Mutating a minibinder against a Photobacterium profundum orphan protein

The target is an orphan protein from Photobacterium profundum.

Target sequence: MVTLVISCSVSAGNIVTDKALALESAKLAYVKLNHRVDICLGKKEREIDITDLWLLKQPIEKQKAIVFVLLKYAEDKCAQNEENAYIKAIFDLAVLGDRKALDEYIELSQYGNLDDNIRDLLDGVSKKEIERLSVTDEYSTPFNIISAFN

Starting binder: MKKEEKKLFKIYKKEFKKLSKKSKKISKKIIKIRLDFERDMEEAILFGGDISDFEFIAKHYIRKMKKLI

Predicted complex (target, then binder):
Amino acid sequence: MVTLVISCSVSAGNIVTDKALALESAKLAYVKLNHRVDICLGKKEREIDITDLWLLKQPIEKQKAIVFVLLKYAEDKCAQNEENAYIKAIFDLAVLGDRKALDEYIELSQYGNLDDNIRDLLDGVSKKEIERLSVTDEYSTPFNIISAFN
Amino acid sequence: MKKEEKKLFKIYKKEFKKLSKKSKKISKKIIKIRLDFERDMEEAILFGGDISDFEFIAKHYIRKMKKLI
């Protein structure tokens, strides 16, 4: 519905209504994402045993760094659908003039590099082997990294 | 990796979950704080942090969370 002064058109009302609807859609997407994050964090209680022969041959500090990266990949995948829905919702809101959530998201996305120590430990480690492990049942969903290295 | 470290981590996980439910704002920062807290704690535990390191990390992220809510 849009409204102009002369025509009483739906133009101004449509923009206000569209922005309000986009805001409510973004709130819903945020709630779903936040709920999914709770679920994904809860999945980190799942204990694993390290049995892969290539992984077991690595020095223990490299094993920790590799499994740490595998956990990060699993966490990202776990909430990916809800993350994408949130991005779409805040993008739609930004198109209508409310850029706060999108600008925040972009700012937060510019940071996320691995700690220097972890990056250094991964130097020389086969990326192909990390990728192979990342799609296995053991490492493709969030897990308890602390118990893996008792 | 010790029982005390696991217990402390569980206590702070519950606190962060509780704090995150207080906010009604659309804020990816709140979600990122929870994720960063767990990542920093896990890294510290895996690579030789002690109890004072864990308490420092928890206090840092609690302060950040409280500023947002």

All structures and outcomes here come from a prediction model, not from measurement, and real binding may differ.

1. The first mutant is M1S/K18E/K29R. In the starting binder, Met1 rests on target Ile146, Lys18 has no steady partner, and Lys29 in helix 2 lies against target Glu104 and Leu108. Predicted binding is about the same, so the start remains the working design. The binder's Ser1 loses its contact, while Arg29 adds salt bridges to target Glu104 and Glu107. Such bridges may be worth little where water competes for the charges.

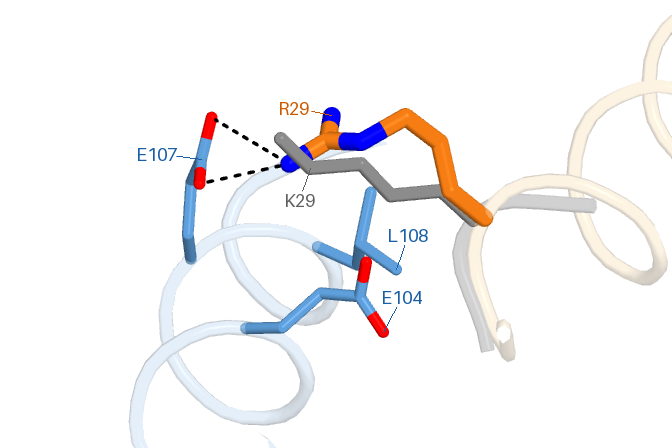
K29R beside target Glu104, Glu107 and Leu108, with the old side chain gray, the new one orange and target residues blue. In every panel, a dashed line is a polar contact in that particular model; the text counts only contacts that most of the models share.

2. M1S/I30V again replaces the methionine on target Ile146, and shortens binder Ile30, which only grazes target Tyr30. The model finds this mutant about as likely to bind, and it is set aside. The valine grazes the same ring and the serine has no steady partner, suggesting that the terminal contact is dispensable.

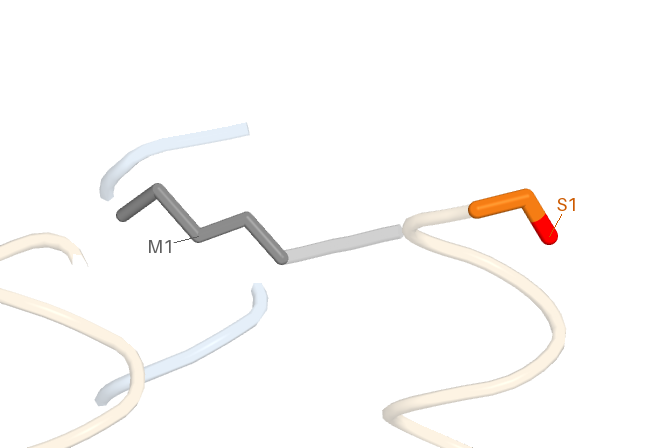
M1S, with the old binder laid onto the new pose and no target residue near enough to draw.

3. In K25H/R39G/E43R, the binder's loop residue Lys25 starts out brushing target Tyr30. Its Arg39 and Glu43 both lie on target Phe68, each near a like charge, target Lys72 and Asp115 respectively. Predicted binding hardly moves, and nothing is kept. The histidine and glycine make only faint contact, while binder Arg43 forms a salt bridge with target Asp115. Better charge pairing may offset lost packing, or both effects may be small.

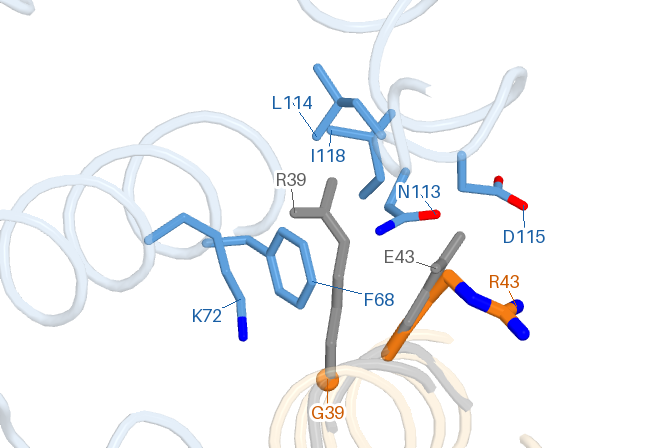
E43R and R39G with target Phe68, Lys72, Asp115 and Ile118.

4. E38Y/E43K replaces two glutamates in helix 2. Binder Glu38 touches target Leu41 and pairs with target Lys44, while binder Glu43 sits against target Phe68, Asp115 and Ile118. Predicted binding is stronger, and this mutant becomes the working design. The tyrosine lies against target Leu41 and Lys44, and the lysine forms a salt bridge with target Asp115. A broad ring covering nonpolar atoms and a repulsion turned into attraction could both help, though this mutant cannot separate them.

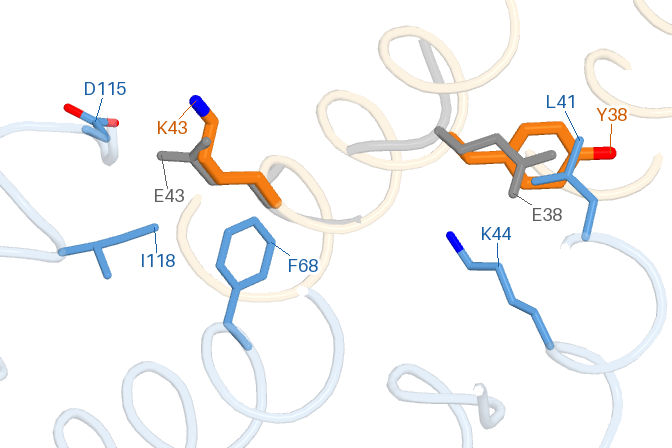
E43K and E38Y with target Leu41, Lys44, Phe68, Asp115 and Ile118.

5. Next comes S27D/K28E/Y38I. Binder Ser27 has a backbone hydrogen bond to target Tyr30, binder Lys28 reaches target Glu83 among Leu33, Tyr86, Tyr105 and Leu108, and binder Tyr38 covers target Leu41 and Lys44. The mutant is a far poorer predicted binder. Both new carboxylates sit near target Glu104, the bridge to target Glu83 is gone, and the isoleucine reaches only target Leu41. Charge repulsion is a likely cause, perhaps compounded by losing the ring.

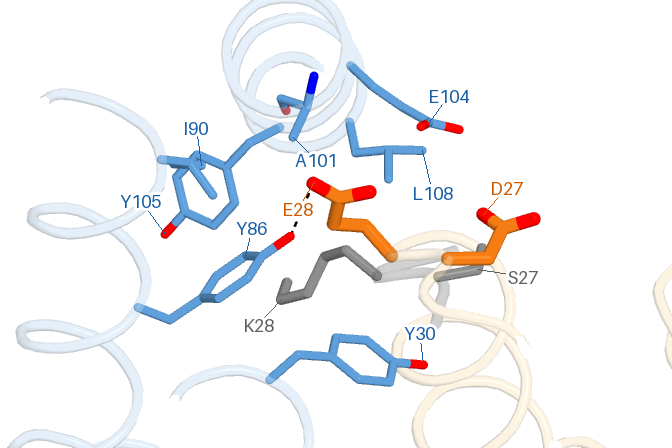
K28E and S27D with target Tyr30, Tyr86, Ala101 and Glu104.

6. K29Q/L35K changes binder Lys29, which leans on target Leu108, and binder Leu35, which sits on target Val37 and Leu41. By the model, binding is far less likely. The glutamine keeps the old contact, while the new lysine leaves target Leu41 and pairs with target Glu83. Placing a charge on a hydrophobic patch probably costs more than the salt bridge returns.

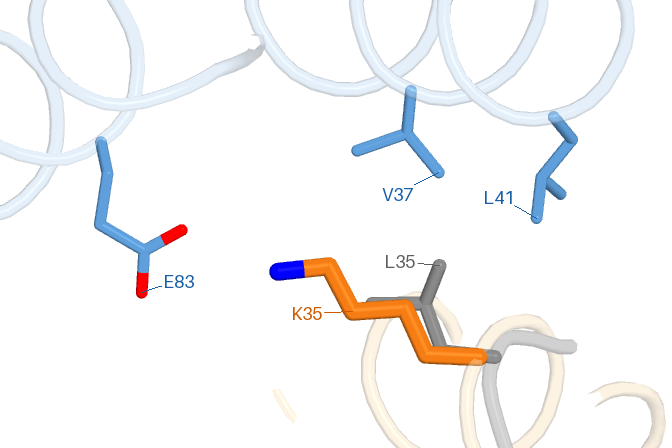
L35K with target Val37, Leu41 and Glu83.

7. K29H/I31S/R34K alters the early turns of helix 2. Binder Lys29 touches target Leu108, binder Ile31 nestles among target Tyr30, Leu33, Asn34 and Val37, and binder Arg34 bonds to target Asn34 and Asp38. Predicted binding is much weaker. The histidine gains a hydrogen bond to target Glu104 and the lysine keeps the arginine's partners, but the serine loses target Leu33 and Asn34. Removing the isoleucine's nonpolar bulk is the likeliest cause, although it is not tested alone.

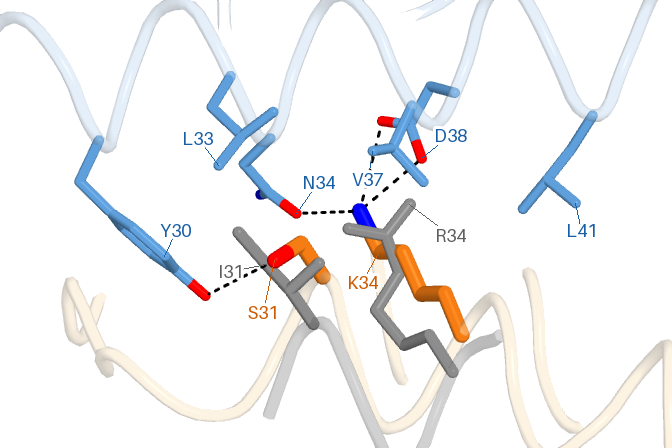
I31S and R34K with target Tyr30, Leu33, Asn34, Val37 and Asp38.

8. I30V/Y38E trims the isoleucine near target Tyr30 and returns the tyrosine on target Leu41 and Lys44 to glutamate. The result is a poorer predicted binder. The glutamate regains its salt bridge to target Lys44, yet binder Leu35 and Arg39 lose some packing. Since I30V appears harmless in mutant 2, this suggests that the ring at position 38 is worth more than the charge pair.

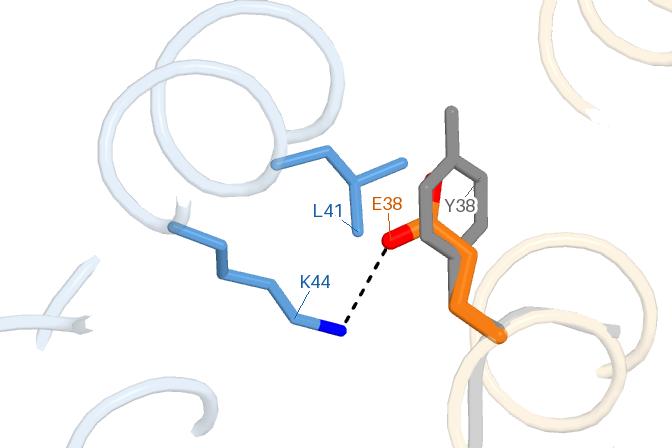
Y38E with target Leu41 and Lys44.

9. In S27G/R39I/E42Y, the outgoing serine has a backbone bond to target Tyr30, and the arginine touches target Phe68 and pairs with target Glu75. The glutamate pairs with target Lys44 and lies against target Ile145 and Ile146. Predicted binding weakens sharply. The glycine makes only glancing contacts, the isoleucine stays on target Phe68, and the tyrosine adds target Leu71, but both salt bridges disappear. Lost charge pairing and a more flexible loop are each plausible causes.

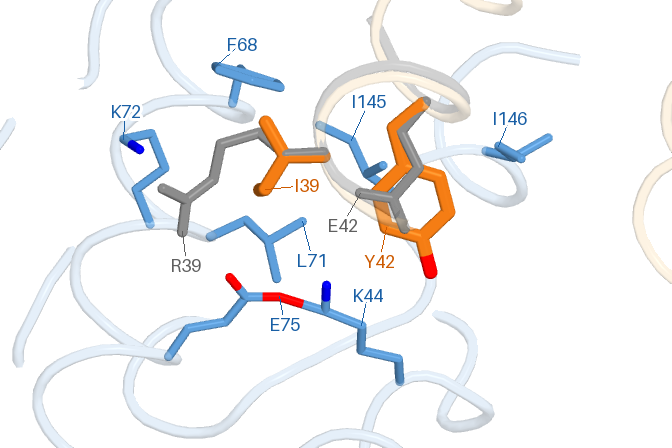
E42Y and R39I with target Lys44, Phe68, Leu71, Glu75, Ile145 and Ile146.

10. K28R/R34H/Y38G replaces the lysine paired with target Glu83, the arginine bonded to target Asn34 and Asp38, and the tyrosine on target Leu41 and Lys44. This mutant is much less likely to bind, by the model. Binder Arg28 keeps most of the lysine's contacts, but the histidine trades its position's polar bonds for contact with target Leu41, and the glycine has no steady partner. The losses at binder positions 34 and 38 probably matter most, and glycine may also destabilize the helix.

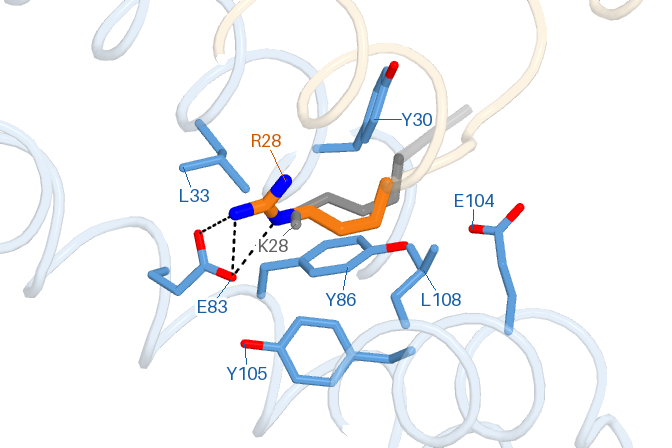
K28R with target Glu83, Tyr86, Glu104, Tyr105 and Leu108.

11. R39F/L46F puts two aromatic rings into helix 2. Binder Arg39 contacts target Phe68 and Glu75, while binder Leu46 rests on target Ile145 and Phe149 with a backbone hydrogen bond to target Lys64. Predicted binding is weaker. Both rings meet target Phe68, but the salt bridge to target Glu75 and the backbone bond are lost. The rings may be too bulky for this end of the helix to seat well.

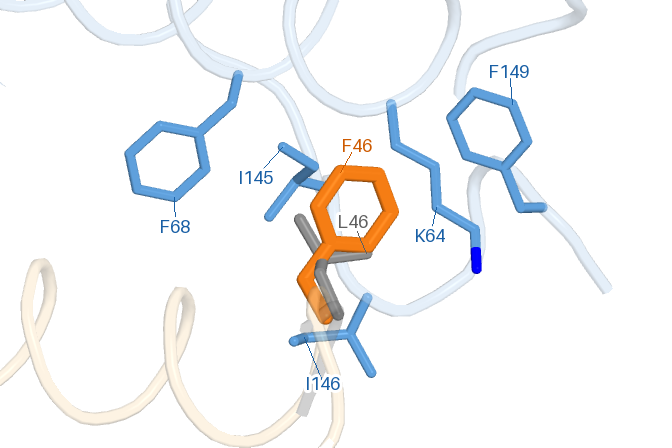
L46F with target Lys64, Phe68, Ile145, Ile146 and Phe149.

12. I30V/R34K/L46I changes the isoleucine grazing target Tyr30, the arginine bonded to target Asn34 and Asp38, and the leucine on target Ile145 and Phe149. This is a better predicted binder, and it becomes the working design. The valine and lysine keep their predecessors' contacts. Binder Ile46 retains the backbone bond to target Lys64 while exchanging target Phe149 for Ile146, which binder Phe9 now touches too. A better fit there is possible, but the contacts change little and single out no mutation.

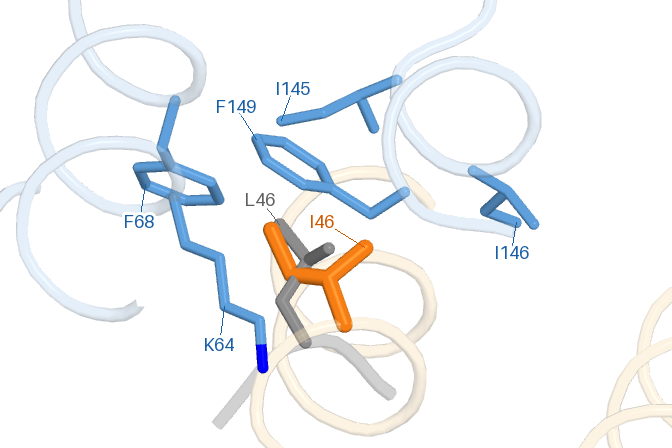
L46I with target Lys64, Phe68, Ile145, Ile146 and Phe149.

13. K28S/K29Q/R39L removes three positive charges. Binder Lys28 pairs with target Glu83 amid extensive packing, binder Lys29 skims target Glu104 and Leu108, and binder Arg39 now pairs with target Glu75 and Asp76 near Lys72. Predicted binding is essentially unchanged, so the working design stays. The serine touches only target Glu104, keeping a backbone bond, and the glutamine settles on target Glu104 and Leu108. The leucine lies against target Phe68, Leu71, Lys72 and Glu75. Either this packing compensates, or the lost bridges contribute little.

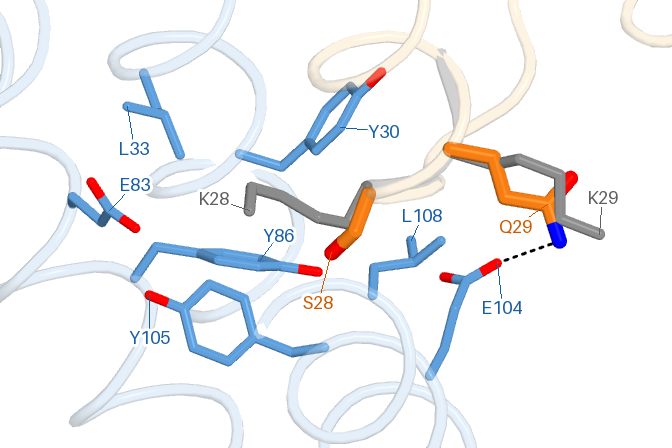
K28S and K29Q with target Glu83, Tyr86, Glu104, Tyr105 and Leu108.

14. V30Q/R39W exchanges the valine at the edge of target Tyr30 and the arginine paired with target Glu75 and Asp76. The model makes binding less likely. The glutamine gains a hydrogen bond to target Tyr30, and the tryptophan turns toward target Phe68, Leu114 and Ile118. Leucine also gives up those bridges in mutant 13, so the trouble may be the ring's bulk, though the glutamine cannot be excluded.

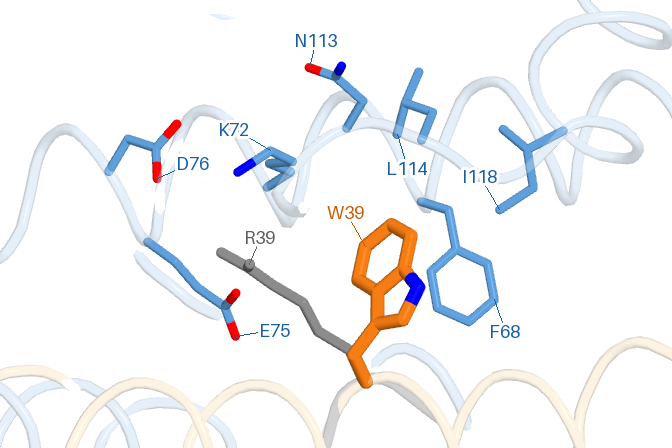
R39W with target Phe68, Glu75, Asp76, Leu114 and Ile118.

15. K18E/K28S/R39L reverses the charge of binder Lys18, in helix 1 with no steady partner, and again removes the side chains paired with target Glu83, Glu75 and Asp76. It is a comparable predicted binder and is not carried forward. The serine keeps the backbone bond to target Glu104, and the leucine packs as in mutant 13. Lysine at binder position 28 thus seems replaceable, at least alongside R39L.

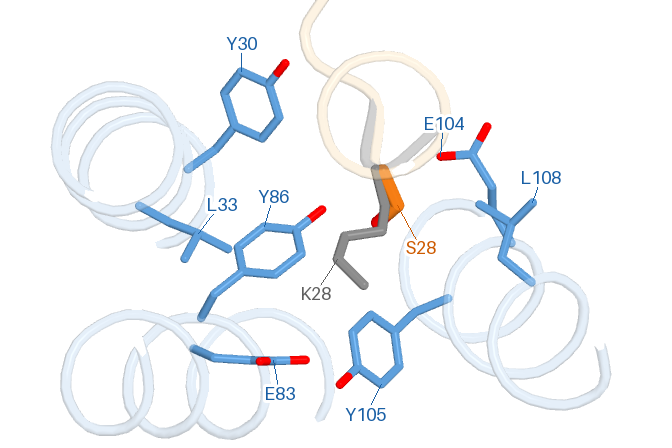
K28S with target Glu83, Tyr86, Glu104 and Tyr105.

16. In I26L/D36H/I46D, binder Ile26 starts on target Lys27 and Tyr30, binder Asp36 has no steady partner, and binder Ile46 sits on target Ile145 and Ile146. Predicted binding is far weaker. The model cannot place this mutant reliably, so there are no new contacts to interpret. Chemistry points to I46D, since burying a carboxylate against isoleucines is costly, but that remains an inference.

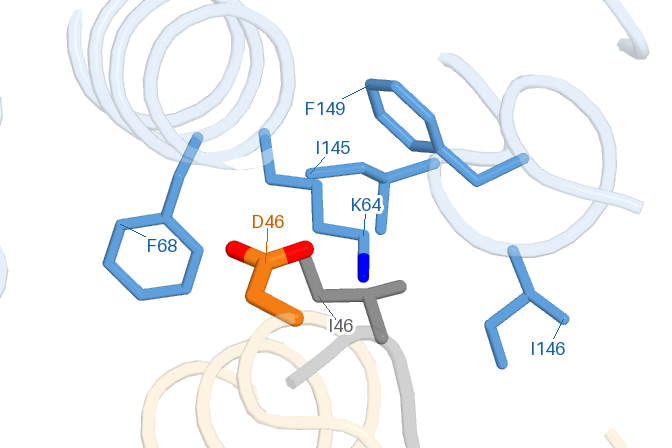
I46D, with the mutant laid onto the earlier design's pose, near target Lys64, Ile145, Ile146 and Phe149.

17. K32W/D36S/K43M replaces a lysine lying on target Leu108 and Tyr111, an unengaged aspartate, and the lysine that touches target Phe68 and pairs with target Asp115. Predicted binding holds about level, and the working design stands. The tryptophan keeps the same neighbors, the serine stays free, and the methionine touches target Phe68 and Asp115 without a salt bridge. Binder position 43 apparently does not require a positive charge.

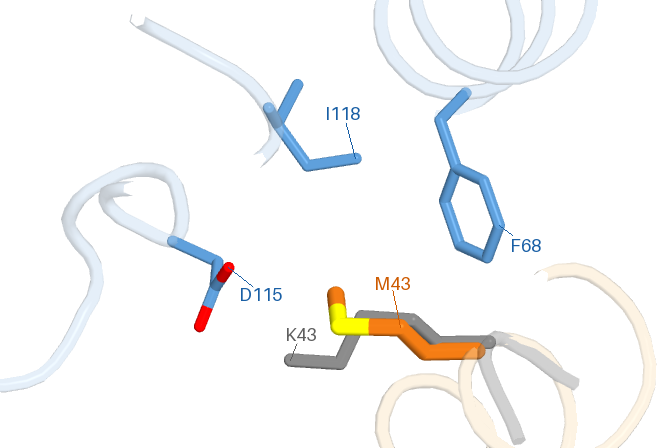
K43M with target Phe68, Asp115 and Ile118.

18. I26P/D40A changes the loop isoleucine on target Lys27 and Tyr30, plus a helix 2 aspartate with no steady contact. By the model, the mutant is about equally likely to bind, and it is not kept. The proline touches only target Tyr30, which suggests that the contact with target Lys27 adds little.

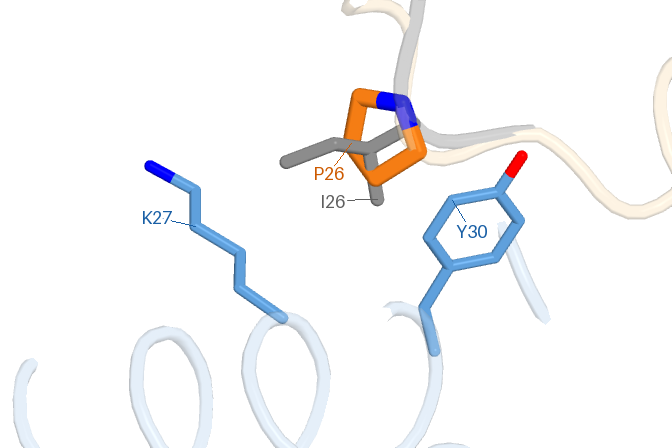
I26P with target Lys27 and Tyr30.

19. I26V/Y38L/E42L alters the same loop isoleucine, the tyrosine on target Leu41, and the glutamate that pairs with target Lys44 and touches target Ile145. Predicted binding is weaker. The valine keeps the loop's contacts, binder Leu38 meets target Lys44 in place of Leu41, and binder Leu42 lies on target Ile145 and Ile146 with no salt bridge. Losing the ring, the bridge or both could explain the decline.

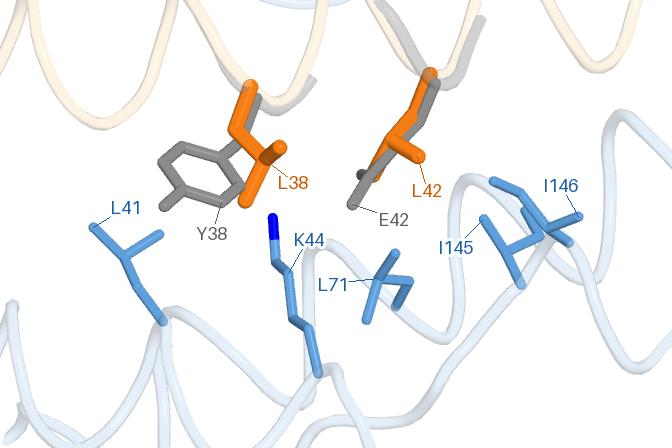
E42L and Y38L with target Leu41, Lys44, Leu71, Ile145 and Ile146.

The best design overall is mutant 12, a better predicted binder than the start, with a confidently modelled interface. It carries E38Y/E43K from mutant 4 together with I30V/R34K/L46I.

Final binder: MKKEEKKLFKIYKKEFKKLSKKSKKISKKVIKIKLDFYRDMEKAIIFGGDISDFEFIAKHYIRKMKKLI

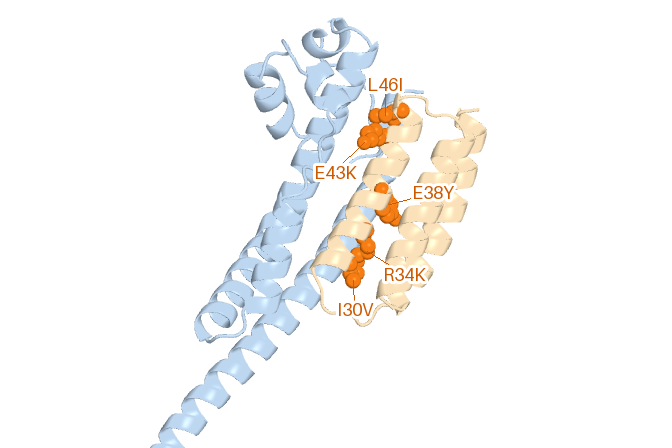
The final complex, with the target pale blue, the binder pale orange and side chains that differ from the start as orange spheres.

The predictions favor a binder whose helix 2 lays well-fitted nonpolar side chains along the target. Binder Ile31 and Leu35 cover the patch around target Val37, binder Tyr38 puts a ring on target Leu41, and binder Ile46 meets target Ile145 and Ile146. Binder Ile45 and Phe47 add packing, though no mutant tests them.

Among the charges, the model favors a positive residue at binder position 34 facing target Asp38, and glutamate at 42 facing target Lys44. Lysine at binder position 43 suits target Asp115, with methionine also tolerated. Binder positions 29 and 32 seem permissive, and 39 accepts arginine or leucine.

The predictions argue against acidic residues at binder positions 27 and 28 near target Glu104, charges at 35 or 46, a small polar residue at 31, loss of the ring at 38, and aromatic bulk at 39, 42 or 46. Because every mutant combines mutations, each of these preferences is an inference. Across them runs one pattern: a new salt bridge does not by itself bring stronger predicted binding, especially when it displaces nonpolar packing.